Client: The target is a cytosolic protein from Bacillaceae, possibly a single domain of it: MGLKSTLIKLFGNHAETSDTPQDPALKTRYFKVNKDTAYDALYKLFQKKGYDIVAESKDHGEISANIRGKRKMFIVASVIMVQPFRTAIDLTVTVESSLPFDFGYRYRQIQNIYDELKQTLPYITD

The starting binder is a nanobody, numbered sequentially along its chain: QVQLQESGGGLVQPGGSLRLSCAASGTTLVDDWMGWYRQAPGKERELVASILDGGSTAYAESVEGRFTISRDNVKNTLYLQMNSLKPEDTAMYYCRDIFGDSWGQGTQVTVSS

Where do they meet?

Consultant: All structures and binding effects here are computational predictions, with no experimental measurements behind them. The site spans helical target residues, including Thr37, Asp40, Ala41, Lys44, Lys48, Gln119 and Thr120, and loop residues such as Lys32, Leu121 and Pro122. The binder's Trp33 and Phe99 rest against the helices, its Leu47 and Ala58 meet the Pro122 loop, and three of its acidic residues pair with target lysines.

Client: The first step is S50K/I98K. The binder's Ser50 grazes target Thr120, while its Ile98 lightly touches Lys48, Gln119 and Thr120. What happens?

Consultant: Predicted binding is greatly reduced, and no reliable pose emerges. Two long, positive side chains may be hard to accommodate at a lysine-rich site, though neither can be blamed individually.

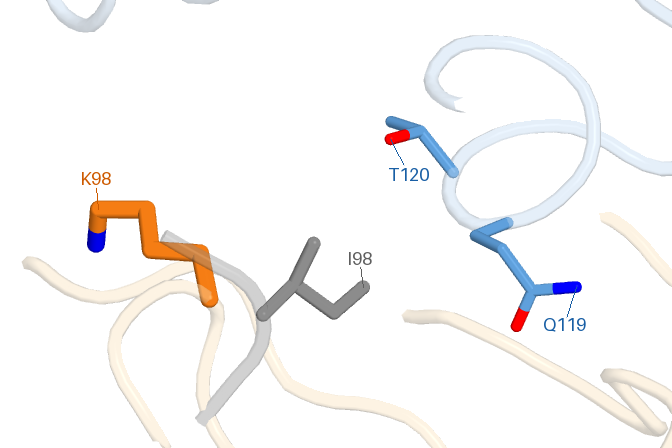
I98K near target Gln119 and Thr120, laid onto the earlier pose, with the old side chain gray, the new one orange and target residues blue. These views use one predicted model apiece and draw its polar contacts as dashes; only those that persist from model to model count as bonds in the text.

Client: What about D53Y/F99Y? The binder's Asp53 forms a salt bridge with target Lys44, and its Phe99 lies against Lys44 and Thr120.

Consultant: Predicted binding is sharply reduced, with the placement uncertain. Losing the charge pair could matter, as could adding a hydroxyl to a ring in close contact with the target.

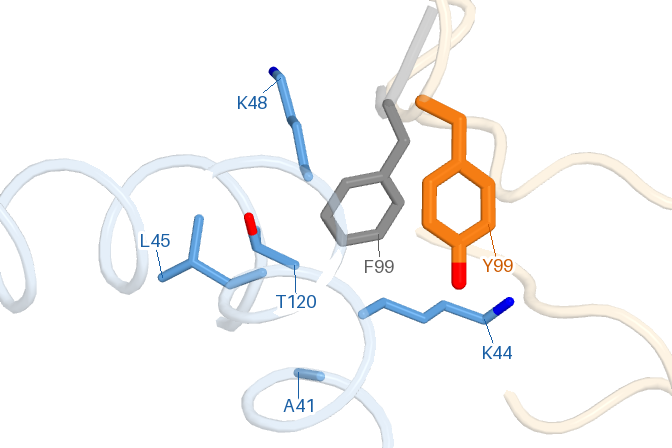
F99Y laid onto the earlier pose, with target Lys44, Leu45, Lys48 and Thr120.

Client: Next is Y59T/I98W. The binder's Tyr59 skims target Lys32 and Pro122, and Ile98 has its light contacts around Thr120.

Consultant: This pair reduces predicted binding and leaves the pose in doubt. Tryptophan may be too bulky at 98, but its effect cannot be separated from the loss of the ring at 59.

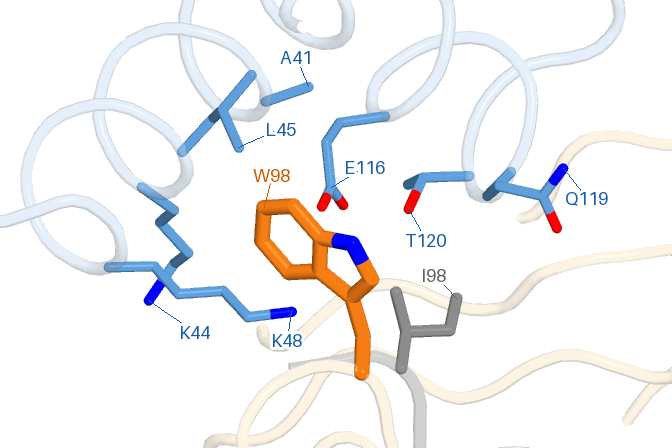
I98W with target residues including Lys48, Gln119 and Thr120.

Client: How does R96N fare? The binder's Arg96, in CDR3, sits near the like charge of target Lys48.

Consultant: Predicted binding is much reduced, and the binder has no dependable placement. Removing a repulsion ought to help, so the contacts do not explain this. The arginine might support the shape of CDR3.

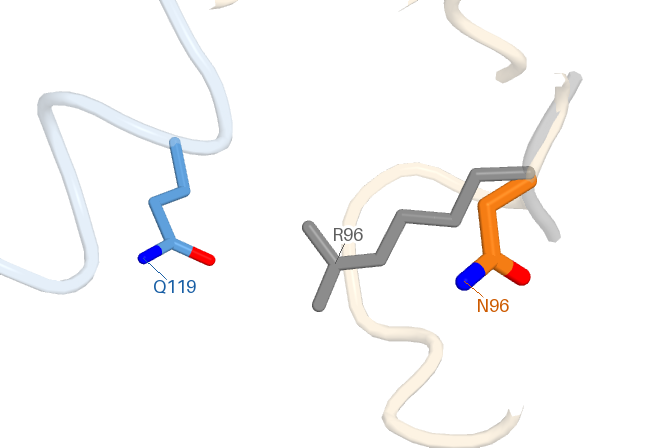
R96N beside target Gln119.

Client: And Y59E, replacing that CDR2 tyrosine at the fringe of target Lys32 and Pro122?

Consultant: Predicted binding is essentially unchanged. Glu59 makes a backbone hydrogen bond with target Lys32, and the binder's Phe99 gains contact with Lys48, without a net benefit. The ring at 59 appears dispensable. The starting design remains the current lead.

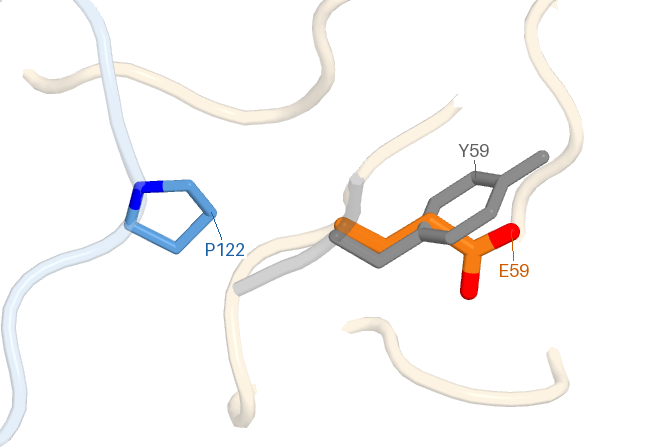
Y59E beside target Pro122.

Client: Now S50G/D101E. The binder's Ser50 just reaches target Thr120, and its Asp101 forms a salt bridge with Lys48.

Consultant: The result is a large reduction in predicted binding, without a trustworthy pose. Glutamate keeps the charge but adds a carbon, which could disturb the salt bridge or the loop. Glycine's part is unresolved in this pair.

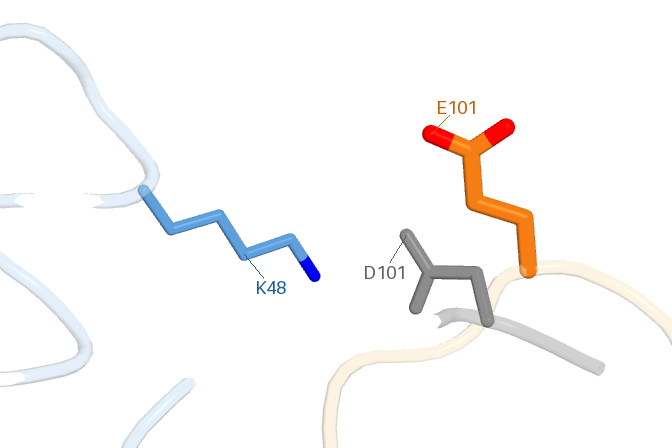
D101E laid onto the earlier pose, with target Lys48.

Client: What does L52Y/G55D do? In CDR2, Leu52 rests against target Thr37, while Gly55 has no lasting target contact.

Consultant: Predicted binding is greatly improved, making this the current lead. Tyr52 contacts target Val33, Thr37 and Leu121 and hydrogen-bonds to the backbone of Thr120. Asp55 stays clear of the target, and the binder's Asp53 now lies near the like charge of target Asp40. Tyrosine is the likelier contributor, offering a broad ring and a hydrogen-bonding tip, but the changes are not isolated and both carry forward.

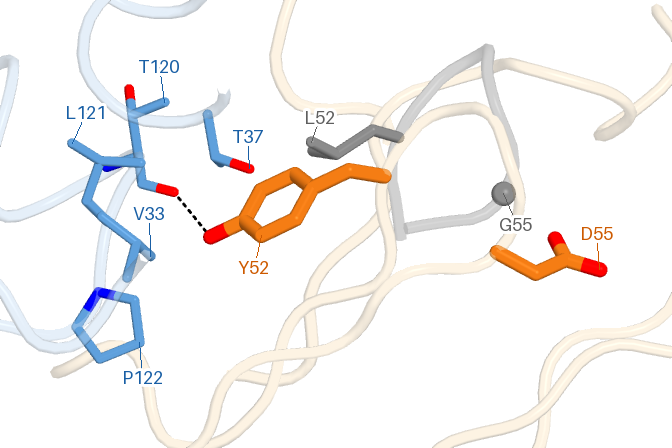
L52Y/G55D with target Val33, Thr37, Thr120, Leu121 and Pro122.

Client: From there, consider Y52S/R96N. The binder's Tyr52 has those ring contacts and its hydrogen bond, and Arg96 is still near target Lys48.

Consultant: Predicted binding is strongly reduced, and no clear pose is found. Serine is probably too short to replace tyrosine. However, R96N is already damaging alone in the starting design, so this says little about position 52 itself.

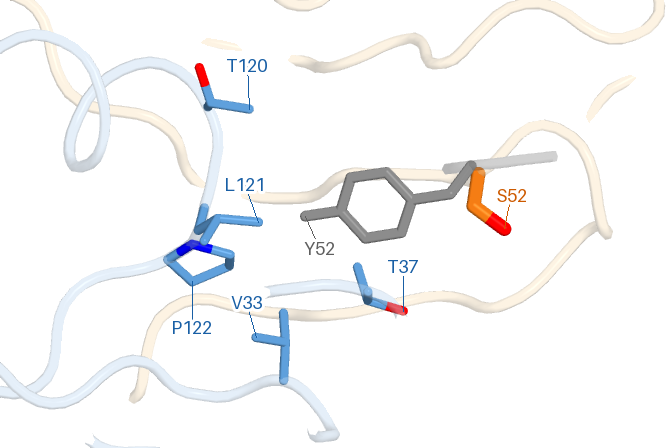
Y52S laid onto the earlier pose, with target Val33, Thr37, Thr120 and Leu121.

Client: What about S50G alone? In the current lead, Ser50 brushes target Thr120 and Pro122.

Consultant: It improves predicted binding and joins L52Y/G55D in the current lead. Gly50 has no steady contact itself. The binder's Phe99 gains target Leu45, while its Tyr52 loses Val33. Removing the side chain may let the surfaces settle together. This casts suspicion on D101E in the earlier pair, although the surrounding sequence differs.

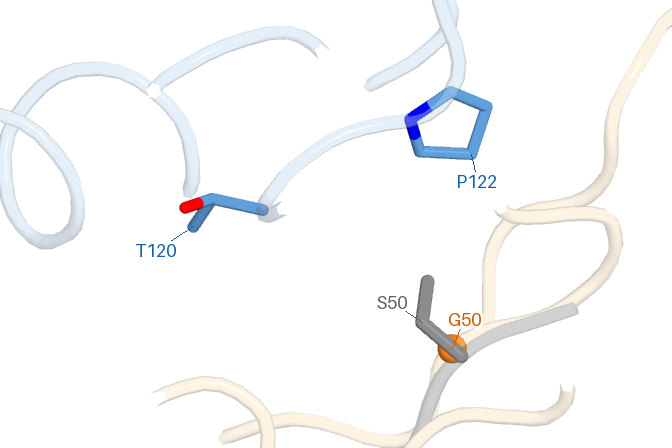
S50G near target Thr120 and Pro122.

Client: The next step is G100T, where the CDR3 glycine makes only glancing contact with target Lys48.

Consultant: Predicted binding is greatly reduced. Thr100 finds no lasting contact. The binder's Arg96 gains a hydrogen bond to the backbone of target Gln119, but its Tyr37 and Arg45 lose contacts with Gln119, and Ile98 loses Thr120. A branched residue may prevent a loop shape that glycine allows.

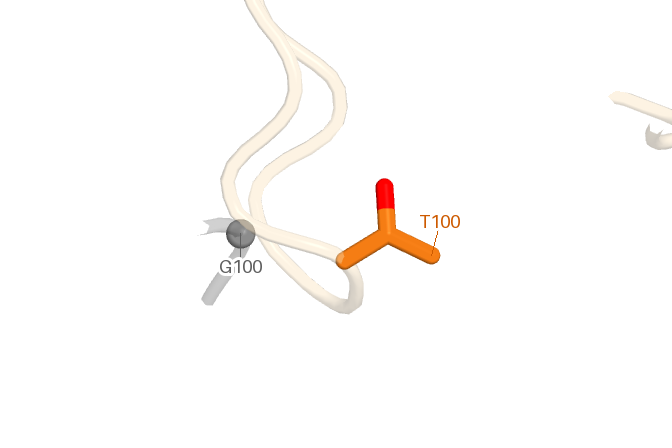
G100T, with no target residue close enough to be drawn.

Client: And F99I? The binder's Phe99 now lies against target Lys44, Leu45, Lys48 and Thr120, with a backbone hydrogen bond to Lys48.

Consultant: Predicted binding is reduced. Ile99 retains only Lys44, and the binder's Arg96 gains a hydrogen bond to target Gln119 while its Arg45 loses one. Isoleucine is hydrophobic but probably too compact to cover Leu45 and the carbon chains of both lysines.

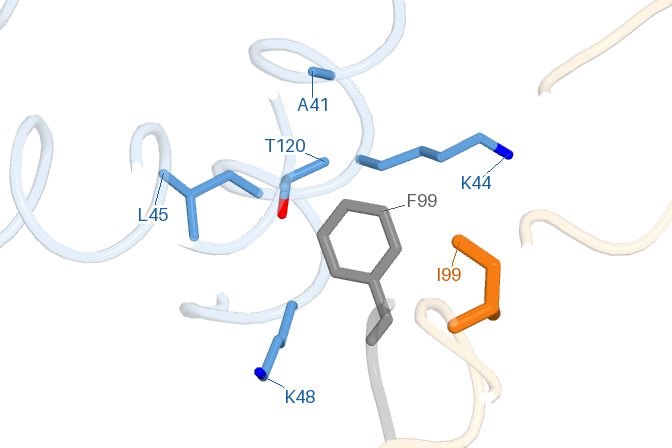
F99I with target Lys44, Leu45, Lys48 and Thr120.

Client: How does F99Q do in place of the same ring and its contacts?

Consultant: Here predicted binding is reduced steeply, and the pose is unreliable. A polar amide seems a poor substitute on a surface formed largely by leucine and the nonpolar parts of lysines.

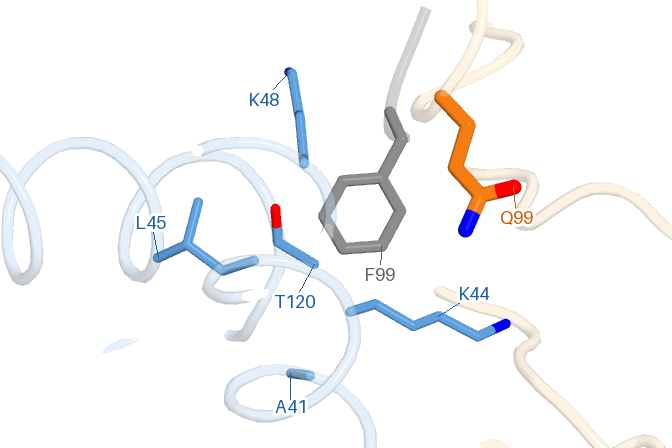
F99Q among target Ala41, Lys44, Leu45, Lys48 and Thr120.

Client: Take D53Y by itself. The binder's Asp53 currently sits near target Asp40, another negative charge.

Consultant: The change leaves predicted binding about unchanged and is not kept. Tyr53 rests against Asp40, replacing a possible repulsion with a contact, yet gains nothing overall. That makes F99Y more suspect in the earlier pair, though Asp53 has a salt bridge to lose in that design.

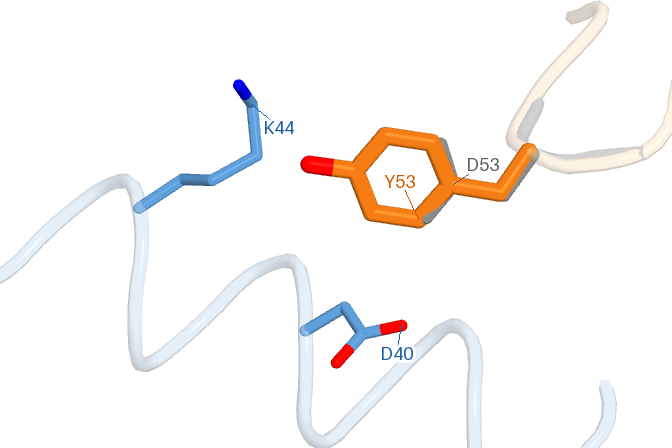
D53Y with target Asp40 and Lys44.

Client: What follows from I98F? The binder's Ile98 now sits against target Thr120.

Consultant: Predicted binding is reduced by a wide margin. Phe98 still meets Thr120, but the binder's Trp33 loses that residue, its Arg45 loses the hydrogen bond to Gln119, and its Phe99 loses Leu45. The larger ring probably displaces its neighbours, which would also fit the earlier tryptophan variant.

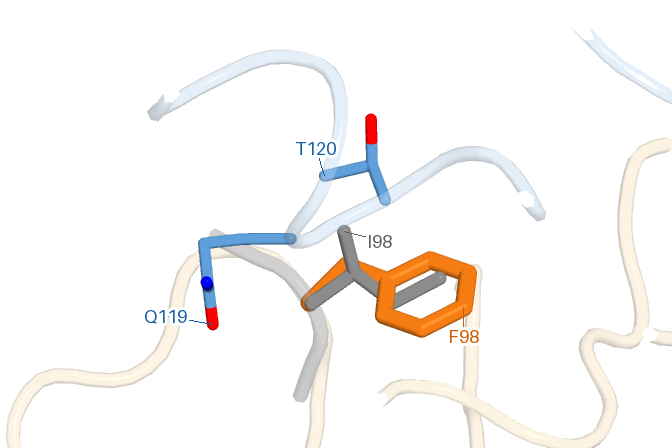
I98F beside target Gln119 and Thr120.

Client: Then F99M, again replacing the binder ring that spans target Lys44, Leu45, Lys48 and Thr120?

Consultant: Methionine reduces predicted binding, keeping only the Lys44 contact. The binder's Tyr37 and Arg45 lose contacts with target Gln119, although its Arg96 gains a hydrogen bond there. As with isoleucine, hydrophobicity seems to preserve part of the fit without supplying the ring's breadth.

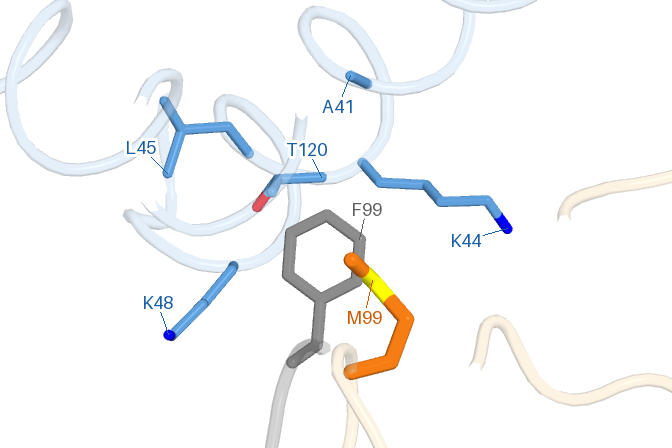
F99M with target Lys44, Leu45, Lys48 and Thr120.

Client: What about S56V/A58P? In CDR2, Ser56 grazes target Thr37, and Ala58 nestles against Pro122.

Consultant: Predicted binding is heavily reduced, with no convincing placement. Proline restricts the backbone and removes a hydrogen-bond donor, so it may distort this stretch. The added bulk of valine could also contribute.

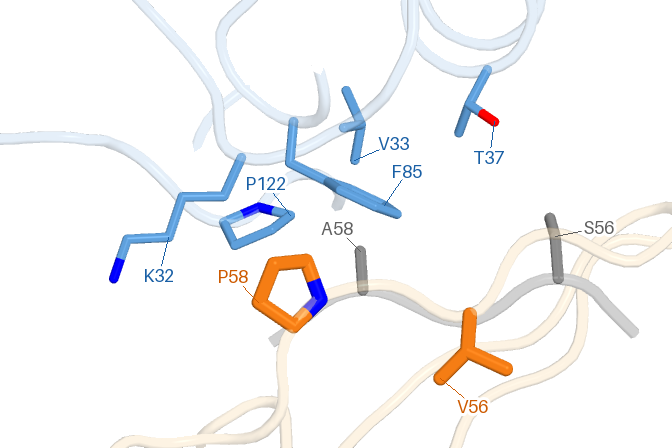
S56V/A58P with target Lys32, Val33, Thr37, Phe85 and Pro122.

Client: Consider W33Y/T57M. The binder's Trp33, in CDR1, covers target Asp40, Ala41, Lys44 and Thr120, while its Thr57 just reaches Phe85.

Consultant: Predicted binding is effectively unchanged, so the current lead stands. Tyr33 keeps Ala41 and Lys44, Met57 only skims Phe85, and the binder's Glu61 gains contact with target Lys32. A smaller aromatic may suffice at 33, though the two changes could offset each other.

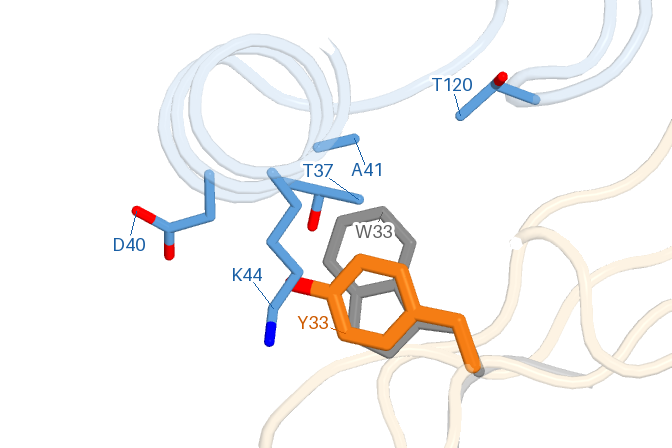
W33Y with target Thr37, Asp40, Ala41, Lys44 and Thr120.

Client: And F99S, at the binder phenylalanine lying across target Lys44, Leu45, Lys48 and Thr120?

Consultant: Predicted binding is far reduced, and the pose cannot be trusted. Serine is small and polar, so it likely leaves that surface uncovered. Both polar replacements tested alone here fare worse than the hydrophobic ones.

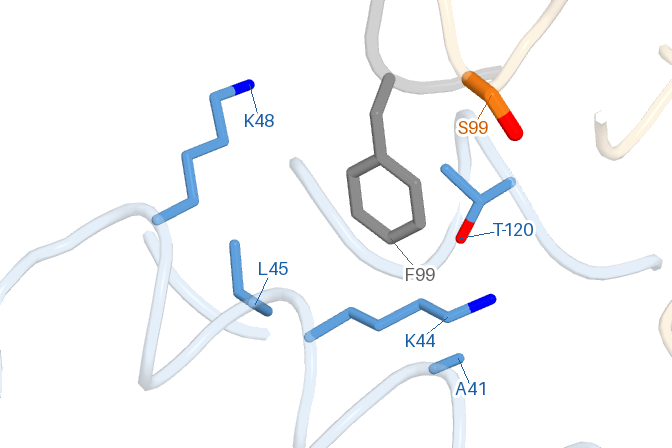
F99S with target Ala41, Lys44, Leu45, Lys48 and Thr120.

Client: Which design comes out best overall?

Consultant: The one carrying S50G/L52Y/G55D, with a confidently modelled interface and greatly improved predicted binding over the start: QVQLQESGGGLVQPGGSLRLSCAASGTTLVDDWMGWYRQAPGKERELVAGIYDGDSTAYAESVEGRFTISRDNVKNTLYLQMNSLKPEDTAMYYCRDIFGDSWGQGTQVTVSS

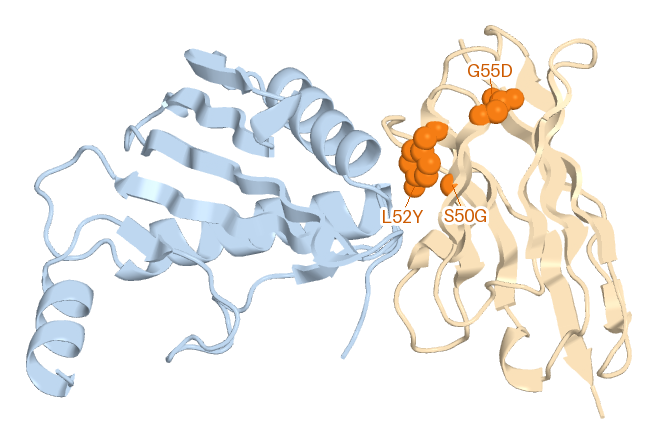
The whole final complex, with the target pale blue, the binder pale orange and side chains that differ from the start as orange spheres.

Client: So what does this target want from a binder?

Consultant: The predictions favor aromatic side chains across its helical surface. Phenylalanine at binder position 99 covers target Lys44, Leu45, Lys48 and Thr120, and no tested replacement matches it. Tryptophan at 33 covers Asp40, Ala41, Lys44 and Thr120, with tyrosine a possible alternative. Tyrosine at 52, introduced alongside Asp55, meets target Thr37 and Leu121 and hydrogen-bonds to the Thr120 backbone.

Around these, the binder's Tyr37 and Arg45 hydrogen-bond with target Gln119, its Leu47 and Ala58 meet Pro122, and its Glu64 pairs with Lys32. Those are modelled contacts whose individual contributions are untested.

The predictions also favor glycine at binder positions 50 and 100, isoleucine at 98, and keeping Arg96 despite the nearby positive charge. Positions 53 and 59 look more tolerant. They argue against polar or non-aromatic residues at 99, large rings at 98 and threonine at 100. Lysines at 50 and 98, proline at 58 and glutamate at 101 also look risky, though that evidence comes only from paired changes.